# Minibinder substitutions against ADP-ribosylation/crystallin J1

Target, ADP-ribosylation/crystallin J1: MAGTAFGRLTSPPMTERRTESGTTTLWRPTGPEELALVEASGWTAWPPRLPEQPIFYPVLNEDYAVRIARDWNVPASGSGHVTRFEADTAFLARYPVRRAGGETILELWVPAEELTEFNRHIVGRIEVVREFHAPA

Starting binder: QKSSEKRERLKKIVERIYKILKKDKPPNSKFLKALKFFLKILEDGSEKEADDAYAIFRHFLDSFPYTKDGKFFRKILKIFEQ

Predicted complex (target, then binder):
Amino acid sequence: MAGTAFGRLTSPPMTERRTESGTTTLWRPTGPEELALVEASGWTAWPPRLPEQPIFYPVLNEDYAVRIARDWNVPASGSGHVTRFEADTAFLARYPVRRAGGETILELWVPAEELTEFNRHIVGRIEVVREFHAPA
Amino acid sequence: QKSSEKRERLKKIVERIYKILKKDKPPNSKFLKALKFFLKILEDGSEKEADDAYAIFRHFLDSFPYTKDGKFFRKILKIFEQ
């Protein structure tokens, strides 16, 4: 068990169960190429970043991811998906929450070189929770 | 901050993107569609819509896994870093 929330710590033995306080919910809008790679991983891992992509950006609310998937990925790719996953809160404490726009535009910045370790702290599966498609 | 100051900054960003487009072709029609959509929001949207679009467009550019197109994406991304 991760210990504490952001800024605090450790491994509990014991009678405590993992709860909402032990993991943090994250979302990510995915294009079809990234989604296919996540599926190929067995829904357990985000693919490595390309050289032009030094940061992995999970987001902290579904509405932010939906706006990207629906309004941007659909016109560009024909479809847009929003994924959701849980990650250990104690591990995530190393990444300050960043507000990149209005109040709901909240994200983490995970350096590409840390993504392999980040993947090991995902709890459960990465799930598709929203799908959008261009008209036939 | 003040409406007019934000509007002027956004106008300068749009001008810089058009300058890049004059010198470099976008890598594909999907990107051009997304970029035109972004520019329209910056030009015609509310300040809140423009602020959000700025952040969202960065995420969208991040989702393109095209290494041969990376130089163009980096030019656009640099505008957001300033």
């Amino acid at each position: 068990m991760a210990g504490t929330a952001f800024g605090r710590l450790t491994s509990p033995p014991m009678t405590e169960r993992r709860t909402e306080s032990g993991t943090t919910t994250l979302w990510r809008p995915t294009g079809p190429e990234e989604l296919a790679l996540v599926e190929a991983s067995g829904w357990t891992a985000w693919p490595p970043r390309l050289p032009e992509q030094p940061i992995f950006y999970p987001v902290l609310n579904e509405d932010y991811a939906v706006r990207i998937a629906r309004d941007w990925n659909v016109p560009a790719s024909g479809s847009g998906h929003v994924t959701r996953f849980e990650a250990d809160t104690a591990f995530l404490a190393r990444y300050p929450v960043r507000r990149a726009g209005g109040e709901t535009i909240l994200e983490l910045w995970v350096p590409a070189e840390e993504l392999t370790e980040f993947n090991r702290h995902i709890v459960g599966r990465i799930e598709v929770v929203r799908e959008f498609h261009a008209p036939a | 901050q003040k409406s007019s100051e934000k509007r002027e900054r956004l106008k300068k960003i749009v001008e810089r993107i058009y300058k890049i487009l004059k010198k470099d072709k976008p890598p594909n029609s999907k990107f051009l569609k997304a970029l035109k959509f972004f520019l329209k929001i910056l030009e015609d949207g509310s300040e809140k819509e423009a602020d959000d679009a700025y952040a969202i467009f960065r995420h969208f550019l991040d989702s393109f896994p095209y290494t041969k197109d990376g130089k163009f994406f980096r030019k656009i991304l640099k505008i957001f870093e300033q």

All structures and binding outcomes described here are computed, not measured.

Design 1. Ile56Arg/Arg58Lys changes helix 3 of the starting binder, the first parent sequence. Ile56 rests against target Tyr64, Arg67, Ile68 and Trp72, while Arg58 lies on target Tyr57 and forms a salt bridge with Glu107. With these substitutions, predicted binding weakens sharply, and the binder cannot be placed reliably. A charge at position 56 probably suits its largely nonpolar surroundings poorly, though Lys58 may contribute.

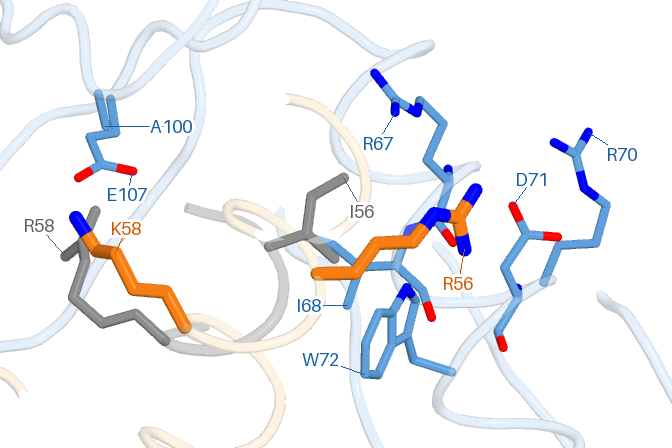
Ile56Arg/Arg58Lys laid onto the parent pose near target Arg67, Ile68, Trp72 and Glu107, with old side chains gray, new ones orange and target residues blue. These views use one predicted model apiece and draw its polar contacts as dashes; the text goes by what most predictions agree on, which may be fewer bonds.

Design 2. Lys30Pro/His59Gln/Ser63Asn/Tyr66Trp spans helices 2 and 3 and the following loop. Lys30 touches target Ala76, and His59 contacts target Tyr57 and Ile68 and hydrogen-bonds to Tyr64 and Glu107. Ser63 grazes target Asn73, and Tyr66 target Glu33 and Leu50. Set against the parent, the variant's predicted affinity comes out ahead, and it becomes the parent sequence. Gln59 bonds to target Glu107 and the Tyr57 backbone, and Asn63 to target Asn73, while Pro30 and Trp66 gain no contacts. The new hydrogen bonds may explain the gain, but no substitution is isolated.

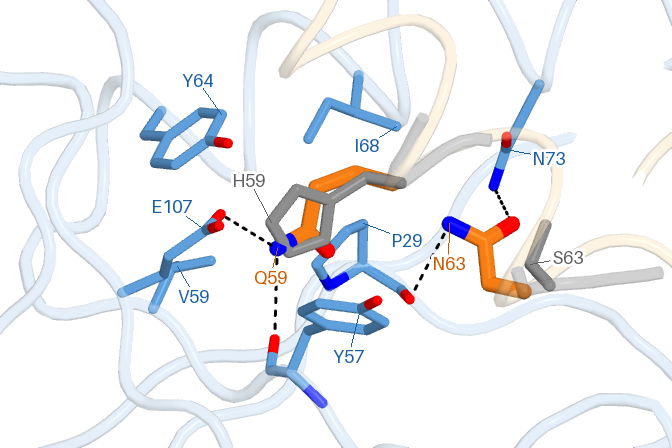
His59Gln/Ser63Asn with target Tyr57, Tyr64, Asn73 and Glu107.

Design 3. Phe38Val/Gly70Asn replaces a helix 2 ring that touches target Trp72 and a helix 4 glycine that skims target Glu52. Judged against the parent, the pair confers greatly diminished predicted binding. Val38 still reaches target Trp72, Asn70 has no stable partner, and binder Asp52 and Ile56 lose some packing. The smaller valine may support the neighboring interface less well.

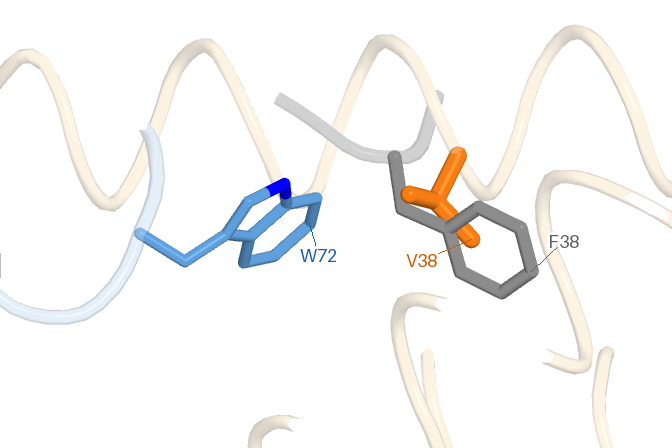
Phe38Val beside target Trp72.

Design 4. Asp52Pro/Asn63Lys alters helix 3, where Asp52 pairs with target Arg67, touches Ile105 and bonds to the Gly102 backbone, and Asn63 bonds to target Asn73. After these substitutions, the binder is expected to show a large loss in affinity. No dependable pose emerges. Proline cannot form the salt bridge and may distort the helix, while lysine may be too long for its site.

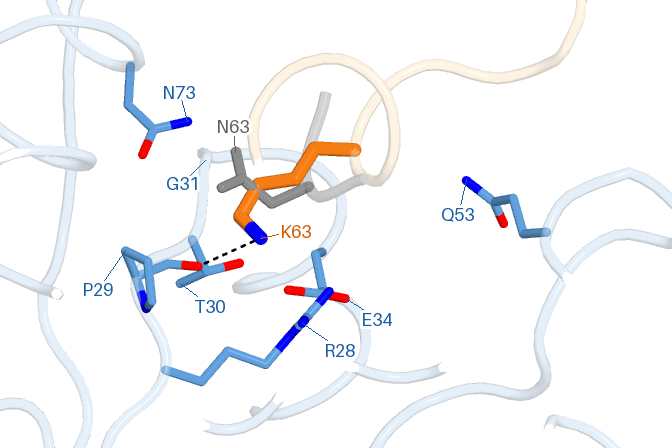
Asn63Lys with target Arg28, Pro29, Gly31 and Asn73.

Design 5. Phe37Met/Phe60Leu replaces two rings: Phe37 in helix 2 touches target Asp71 and Trp72, and Phe60 in helix 3 touches target Trp72, Asn73 and Ala76. This variant's modelled binding is stronger than the parent's, and both substitutions carry forward. Met37 meets target Trp72 and Pro75, and Leu60 retains target Trp72 and Asn73. Slimmer nonpolar side chains may fit around the tryptophan more easily.

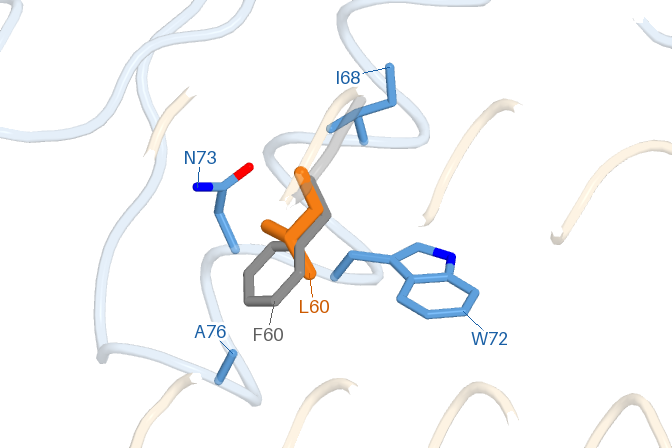
Phe60Leu with target Ile68, Trp72, Asn73 and Ala76.

Design 6. Pro30Ile/Ala34Val/Ile41Val/Ile56Phe changes helices 2 and 3. Pro30 touches target Ser77, Ala34 grazes target Trp72, Ile41 rests on that ring, and Ile56 contacts both it and target Ile68. With these substitutions, computed binding weakens greatly. Phe56 reaches more target residues, adding Tyr64, Arg67 and Ile105, but the three new helix 2 residues make little or no contact. The larger ring may hold helix 2 away from the target.

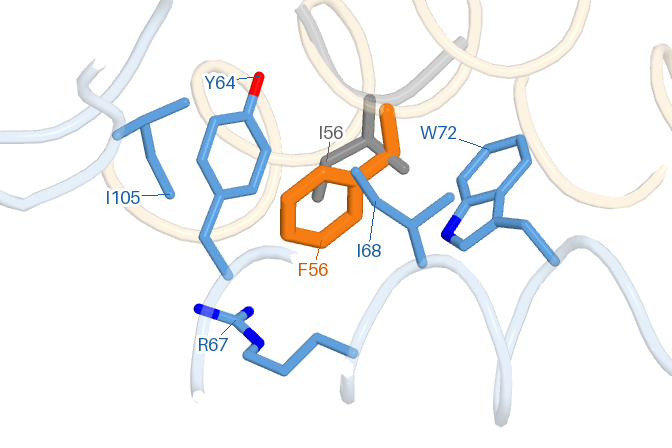
Ile56Phe among target Tyr64, Arg67, Ile68, Trp72 and Ile105.

Design 7. Ile41Val/Asp62Glu shortens a helix 2 residue touching target Trp72 and lengthens one in helix 3. Asp62 forms salt bridges with target Arg28 and Arg49 and also contacts Gln53 and Tyr57. The variant's predicted affinity comes out about even, and the parent sequence stays. Val41 still touches target Trp72, while Glu62 keeps the bridge to target Arg49 but not Arg28. Preserving nonpolar character and negative charge appears sufficient here.

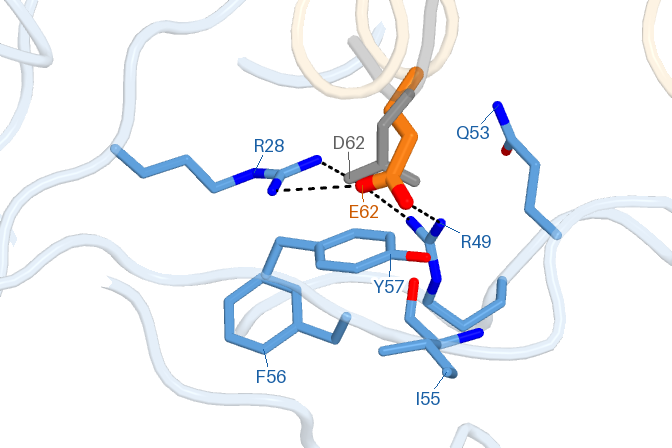
Asp62Glu with target Arg28, Arg49, Gln53 and Tyr57.

Design 8. Phe64Glu/Pro65Gly sits where helix 3 turns into a loop. Phe64 lies against target Ala76 and Ser77, and Pro65 against target Glu33. Judged against the parent, the pair confers improved predicted binding and is kept. Glu64 hydrogen-bonds to target Asn73 and Ser77, while Gly65 only brushes target Leu50 and Gln53. Glutamate probably suits these polar partners, and glycine's flexibility may help it reach them.

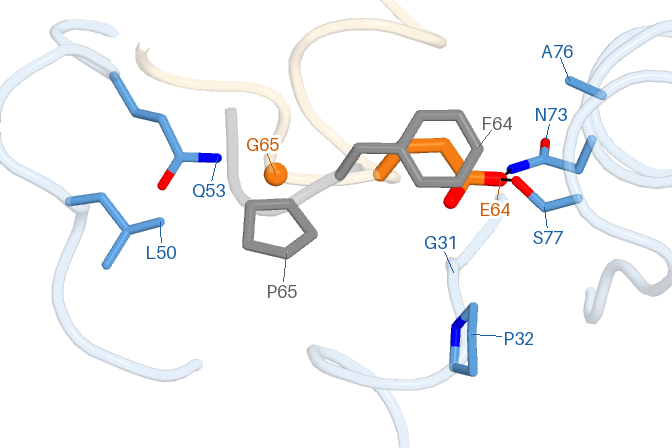
Phe64Glu/Pro65Gly with target Leu50, Gln53, Asn73 and Ser77.

Design 9. Ile41Pro/Glu64Asp changes a helix 2 contact with target Trp72 and the helix 3 partner of target Asn73 and Ser77. After these substitutions, the binder shows a large predicted loss in affinity. Pro41 makes no lasting contact, and Asp64 bonds instead to the backbone of target Glu33 and Glu34, close to Glu33's negative charge. Helix disruption and charge repulsion are both plausible causes.

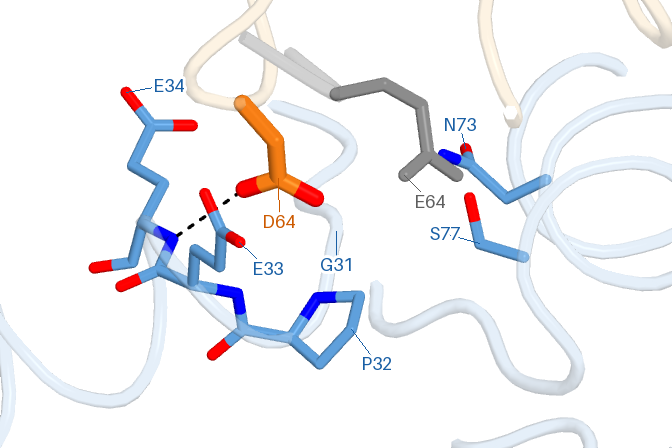
Glu64Asp with target Glu33, Glu34, Asn73 and Ser77.

Design 10. Asp52Ser/Leu60Glu alters helix 3, where Asp52 engages target Arg67, Gly102 and Ile105, and Leu60 lies against target Trp72 and Asn73. This variant's computed binding is far weaker than the parent's. Its position on the target is uncertain, but losing a salt bridge and placing a charge against the tryptophan could each be costly.

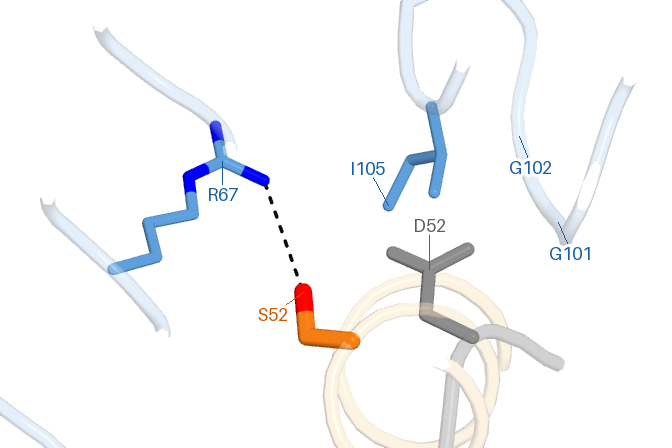
Asp52Ser with target Arg67, Gly102 and Ile105.

Design 11. Lys33Ile/Arg58Phe/Asp62Glu/Lys71Asn spans helices 2 to 4. Lys33 touches target Ala76, and the others form salt bridges: Arg58 with target Glu107, Asp62 with target Arg28 and Arg49, and Lys71 with target Glu52. With these substitutions, predicted binding falls steeply. The binder shifts, and none of the new residues holds a contact. Since design 7 tolerates Glu62, the lost positive side chains are the likelier cause.

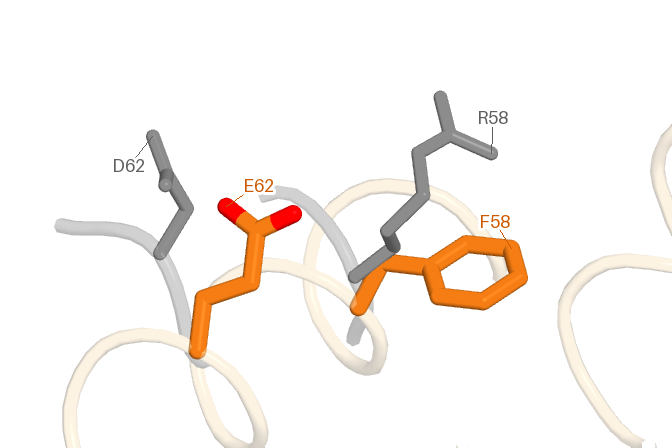
Asp62Glu/Arg58Phe, with the parent binder laid onto the variant's pose.

Design 12. Asn63Ser/Gly65Met changes helix 3 and the adjoining loop. Asn63 now bonds to target Asn73 and the backbones of Pro29 and Gly31, while Gly65 skims target Leu50 and Gln53. Set against the parent, the variant's modelled affinity comes out behind. Ser63 loses the bond to target Pro29 but keeps the others. Met65 settles against target Leu50 and Gln53, yet binder Trp66 and Lys71 lose packing. The missing bond or a rearranged loop may outweigh the added contact.

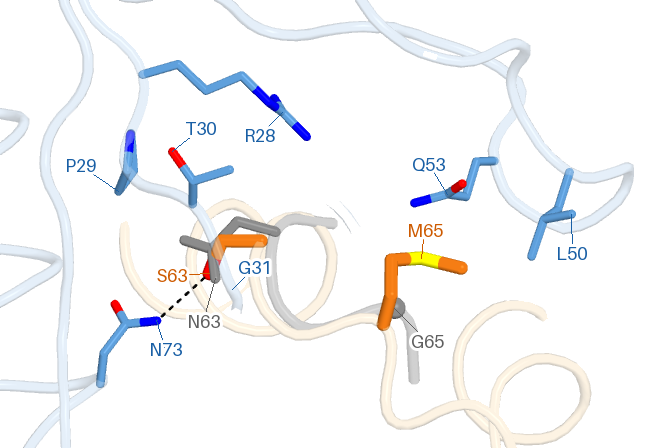
Asn63Ser/Gly65Met with target Pro29, Gly31, Leu50, Gln53 and Asn73.

Design 13. Arg58Phe/Gln59Lys replaces helix 3 neighbors that both engage target Tyr57 and Glu107. Judged against the parent, the pair confers much diminished predicted binding. Phe58 finds no stable partner. Lys59 takes over the salt bridge to target Glu107 but lacks glutamine's bond to the Tyr57 backbone, and binder Asp62 loses target Arg28. Moving the positive charge along by one residue apparently cannot preserve this network.

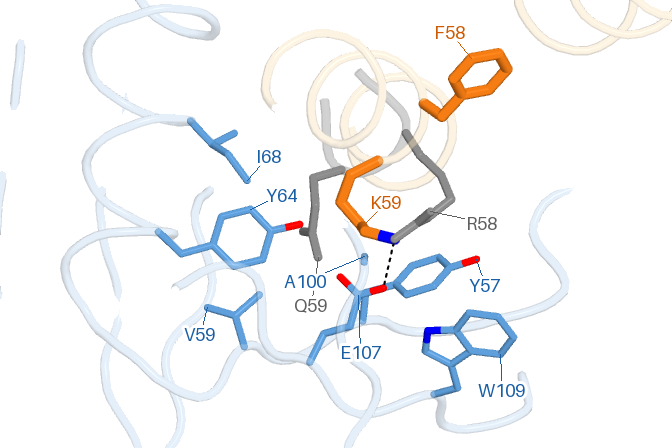
Arg58Phe/Gln59Lys with target Tyr57, Tyr64, Ile68 and Glu107.

Design 14. Leu60Val/Asp62Asn alters helix 3, where Leu60 touches target Trp72 and Asn73, and Asp62 pairs with target Arg28 and Arg49. After these substitutions, the binder is expected to lose a great deal of affinity. Val60 reaches only target Trp72, and Asn62 hydrogen-bonds to target Arg28, Gln53 and Ile55 but forms no salt bridges. Lost charge and looser packing around the tryptophan may both matter.

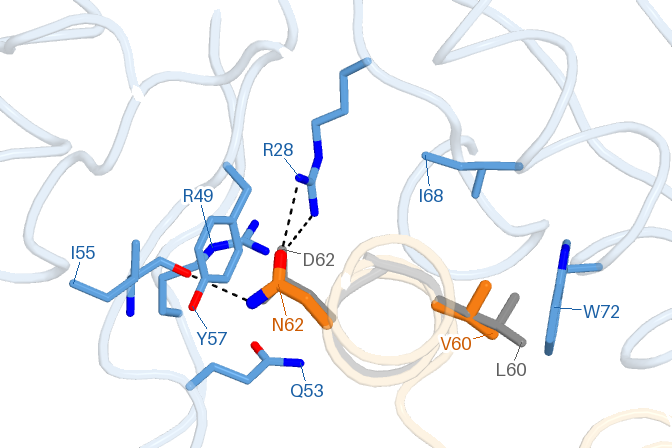
Leu60Val/Asp62Asn with target Arg28, Arg49, Gln53 and Trp72.

Design 15. Arg58Tyr/Glu64His/Gly65Ala/Arg74Asp runs from helix 3 to helix 4. Arg58 engages target Tyr57 and Glu107, Glu64 bonds to target Asn73 and Ser77, Gly65 brushes target Leu50 and Gln53, and Arg74 bonds to the backbone of target Glu52. This variant's predicted binding is far weaker than the parent's. Tyr58 bonds only to target Tyr57 and His64 only to target Asn73. Ala65 touches target Gln53, and Asp74 lies against the similarly charged target Glu52. The lost polar interactions probably outweigh new packing by binder Trp66.

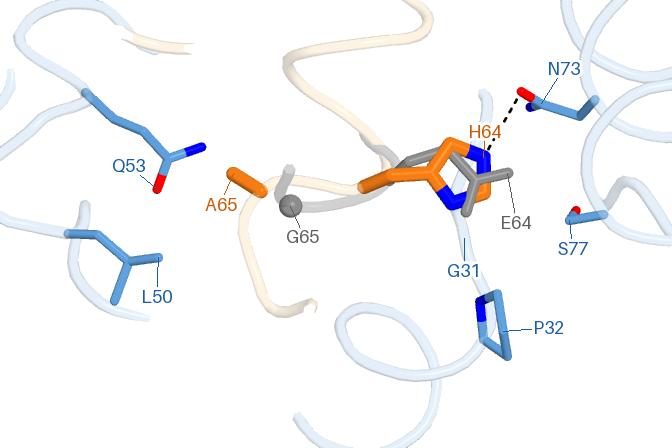
Glu64His/Gly65Ala with target Leu50, Gln53, Asn73 and Ser77.

Design 16. Pro30Leu/Arg58Tyr replaces a helix 2 proline that grazes target Ala76 and Ser77, and the helix 3 arginine that engages target Tyr57 and Glu107. With these substitutions, computed binding weakens markedly. The binder moves, with Leu30 against target Ala76 and Ser77 and Tyr58 scarcely reaching target Tyr57. Loss of the salt bridge is the likely reason, although position 58 is never changed alone.

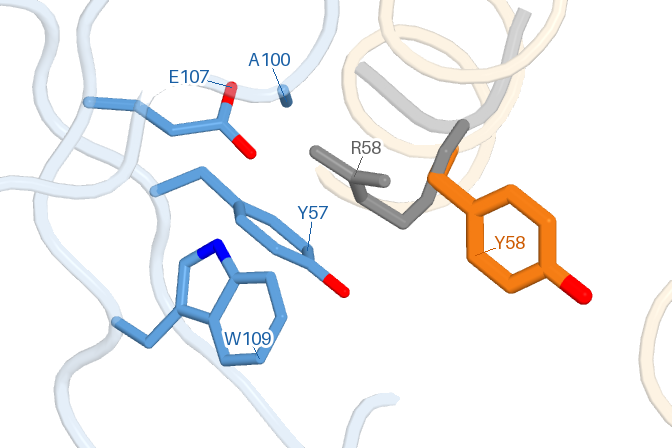
Arg58Tyr with target Tyr57, Ala100, Glu107 and Trp109.

The best overall is design 8, which is predicted to bind far better than the start and has a confidently modelled interface. It carries Lys30Pro/Phe37Met/His59Gln/Phe60Leu/Ser63Asn/Phe64Glu/Pro65Gly/Tyr66Trp.

Final binder: QKSSEKRERLKKIVERIYKILKKDKPPNSPFLKALKMFLKILEDGSEKEADDAYAIFRQLLDNEGWTKDGKFFRKILKIFEQ

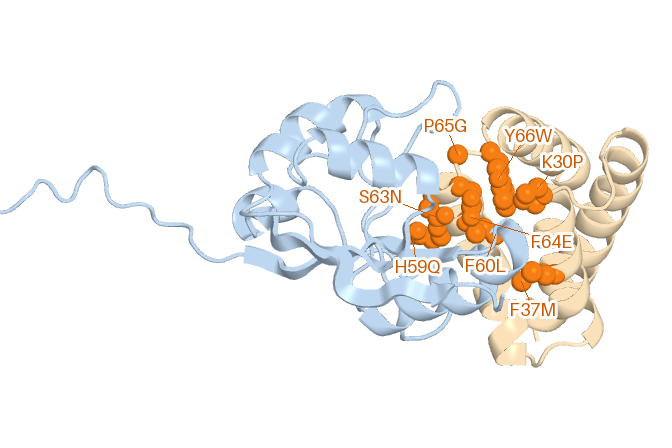
The final complex, with the target pale blue, the binder pale orange and side chains that differ from the start as orange spheres.

The predictions favor a nonpolar cluster around target Trp72, made of binder Met37, Phe38, Ile41, Ile56, Phe57 and Leu60. Medium-sized, nonaromatic side chains appear to suit positions 37, 56 and 60, and valine seems tolerable at 41. Because substitutions always come in groups, each positional preference is an inference.

Around that cluster, the predictions favor matched charges on helix 3: Asp52 for target Arg67, Arg58 for target Glu107, and an acidic residue at 62 for target Arg49. They also favor hydrogen-bonding side chains with enough reach: Gln59 for target Tyr57 and Glu107, Asn63 for target Pro29 and Asn73, and Glu64 for target Asn73 and Ser77, followed by glycine at 65. They disfavor designs that put charge at binder positions 56 or 60, proline at 41 or 52, or valine at 38 or 60, and those that shorten Glu64, neutralize Asp52 or Asp62, or replace Arg58.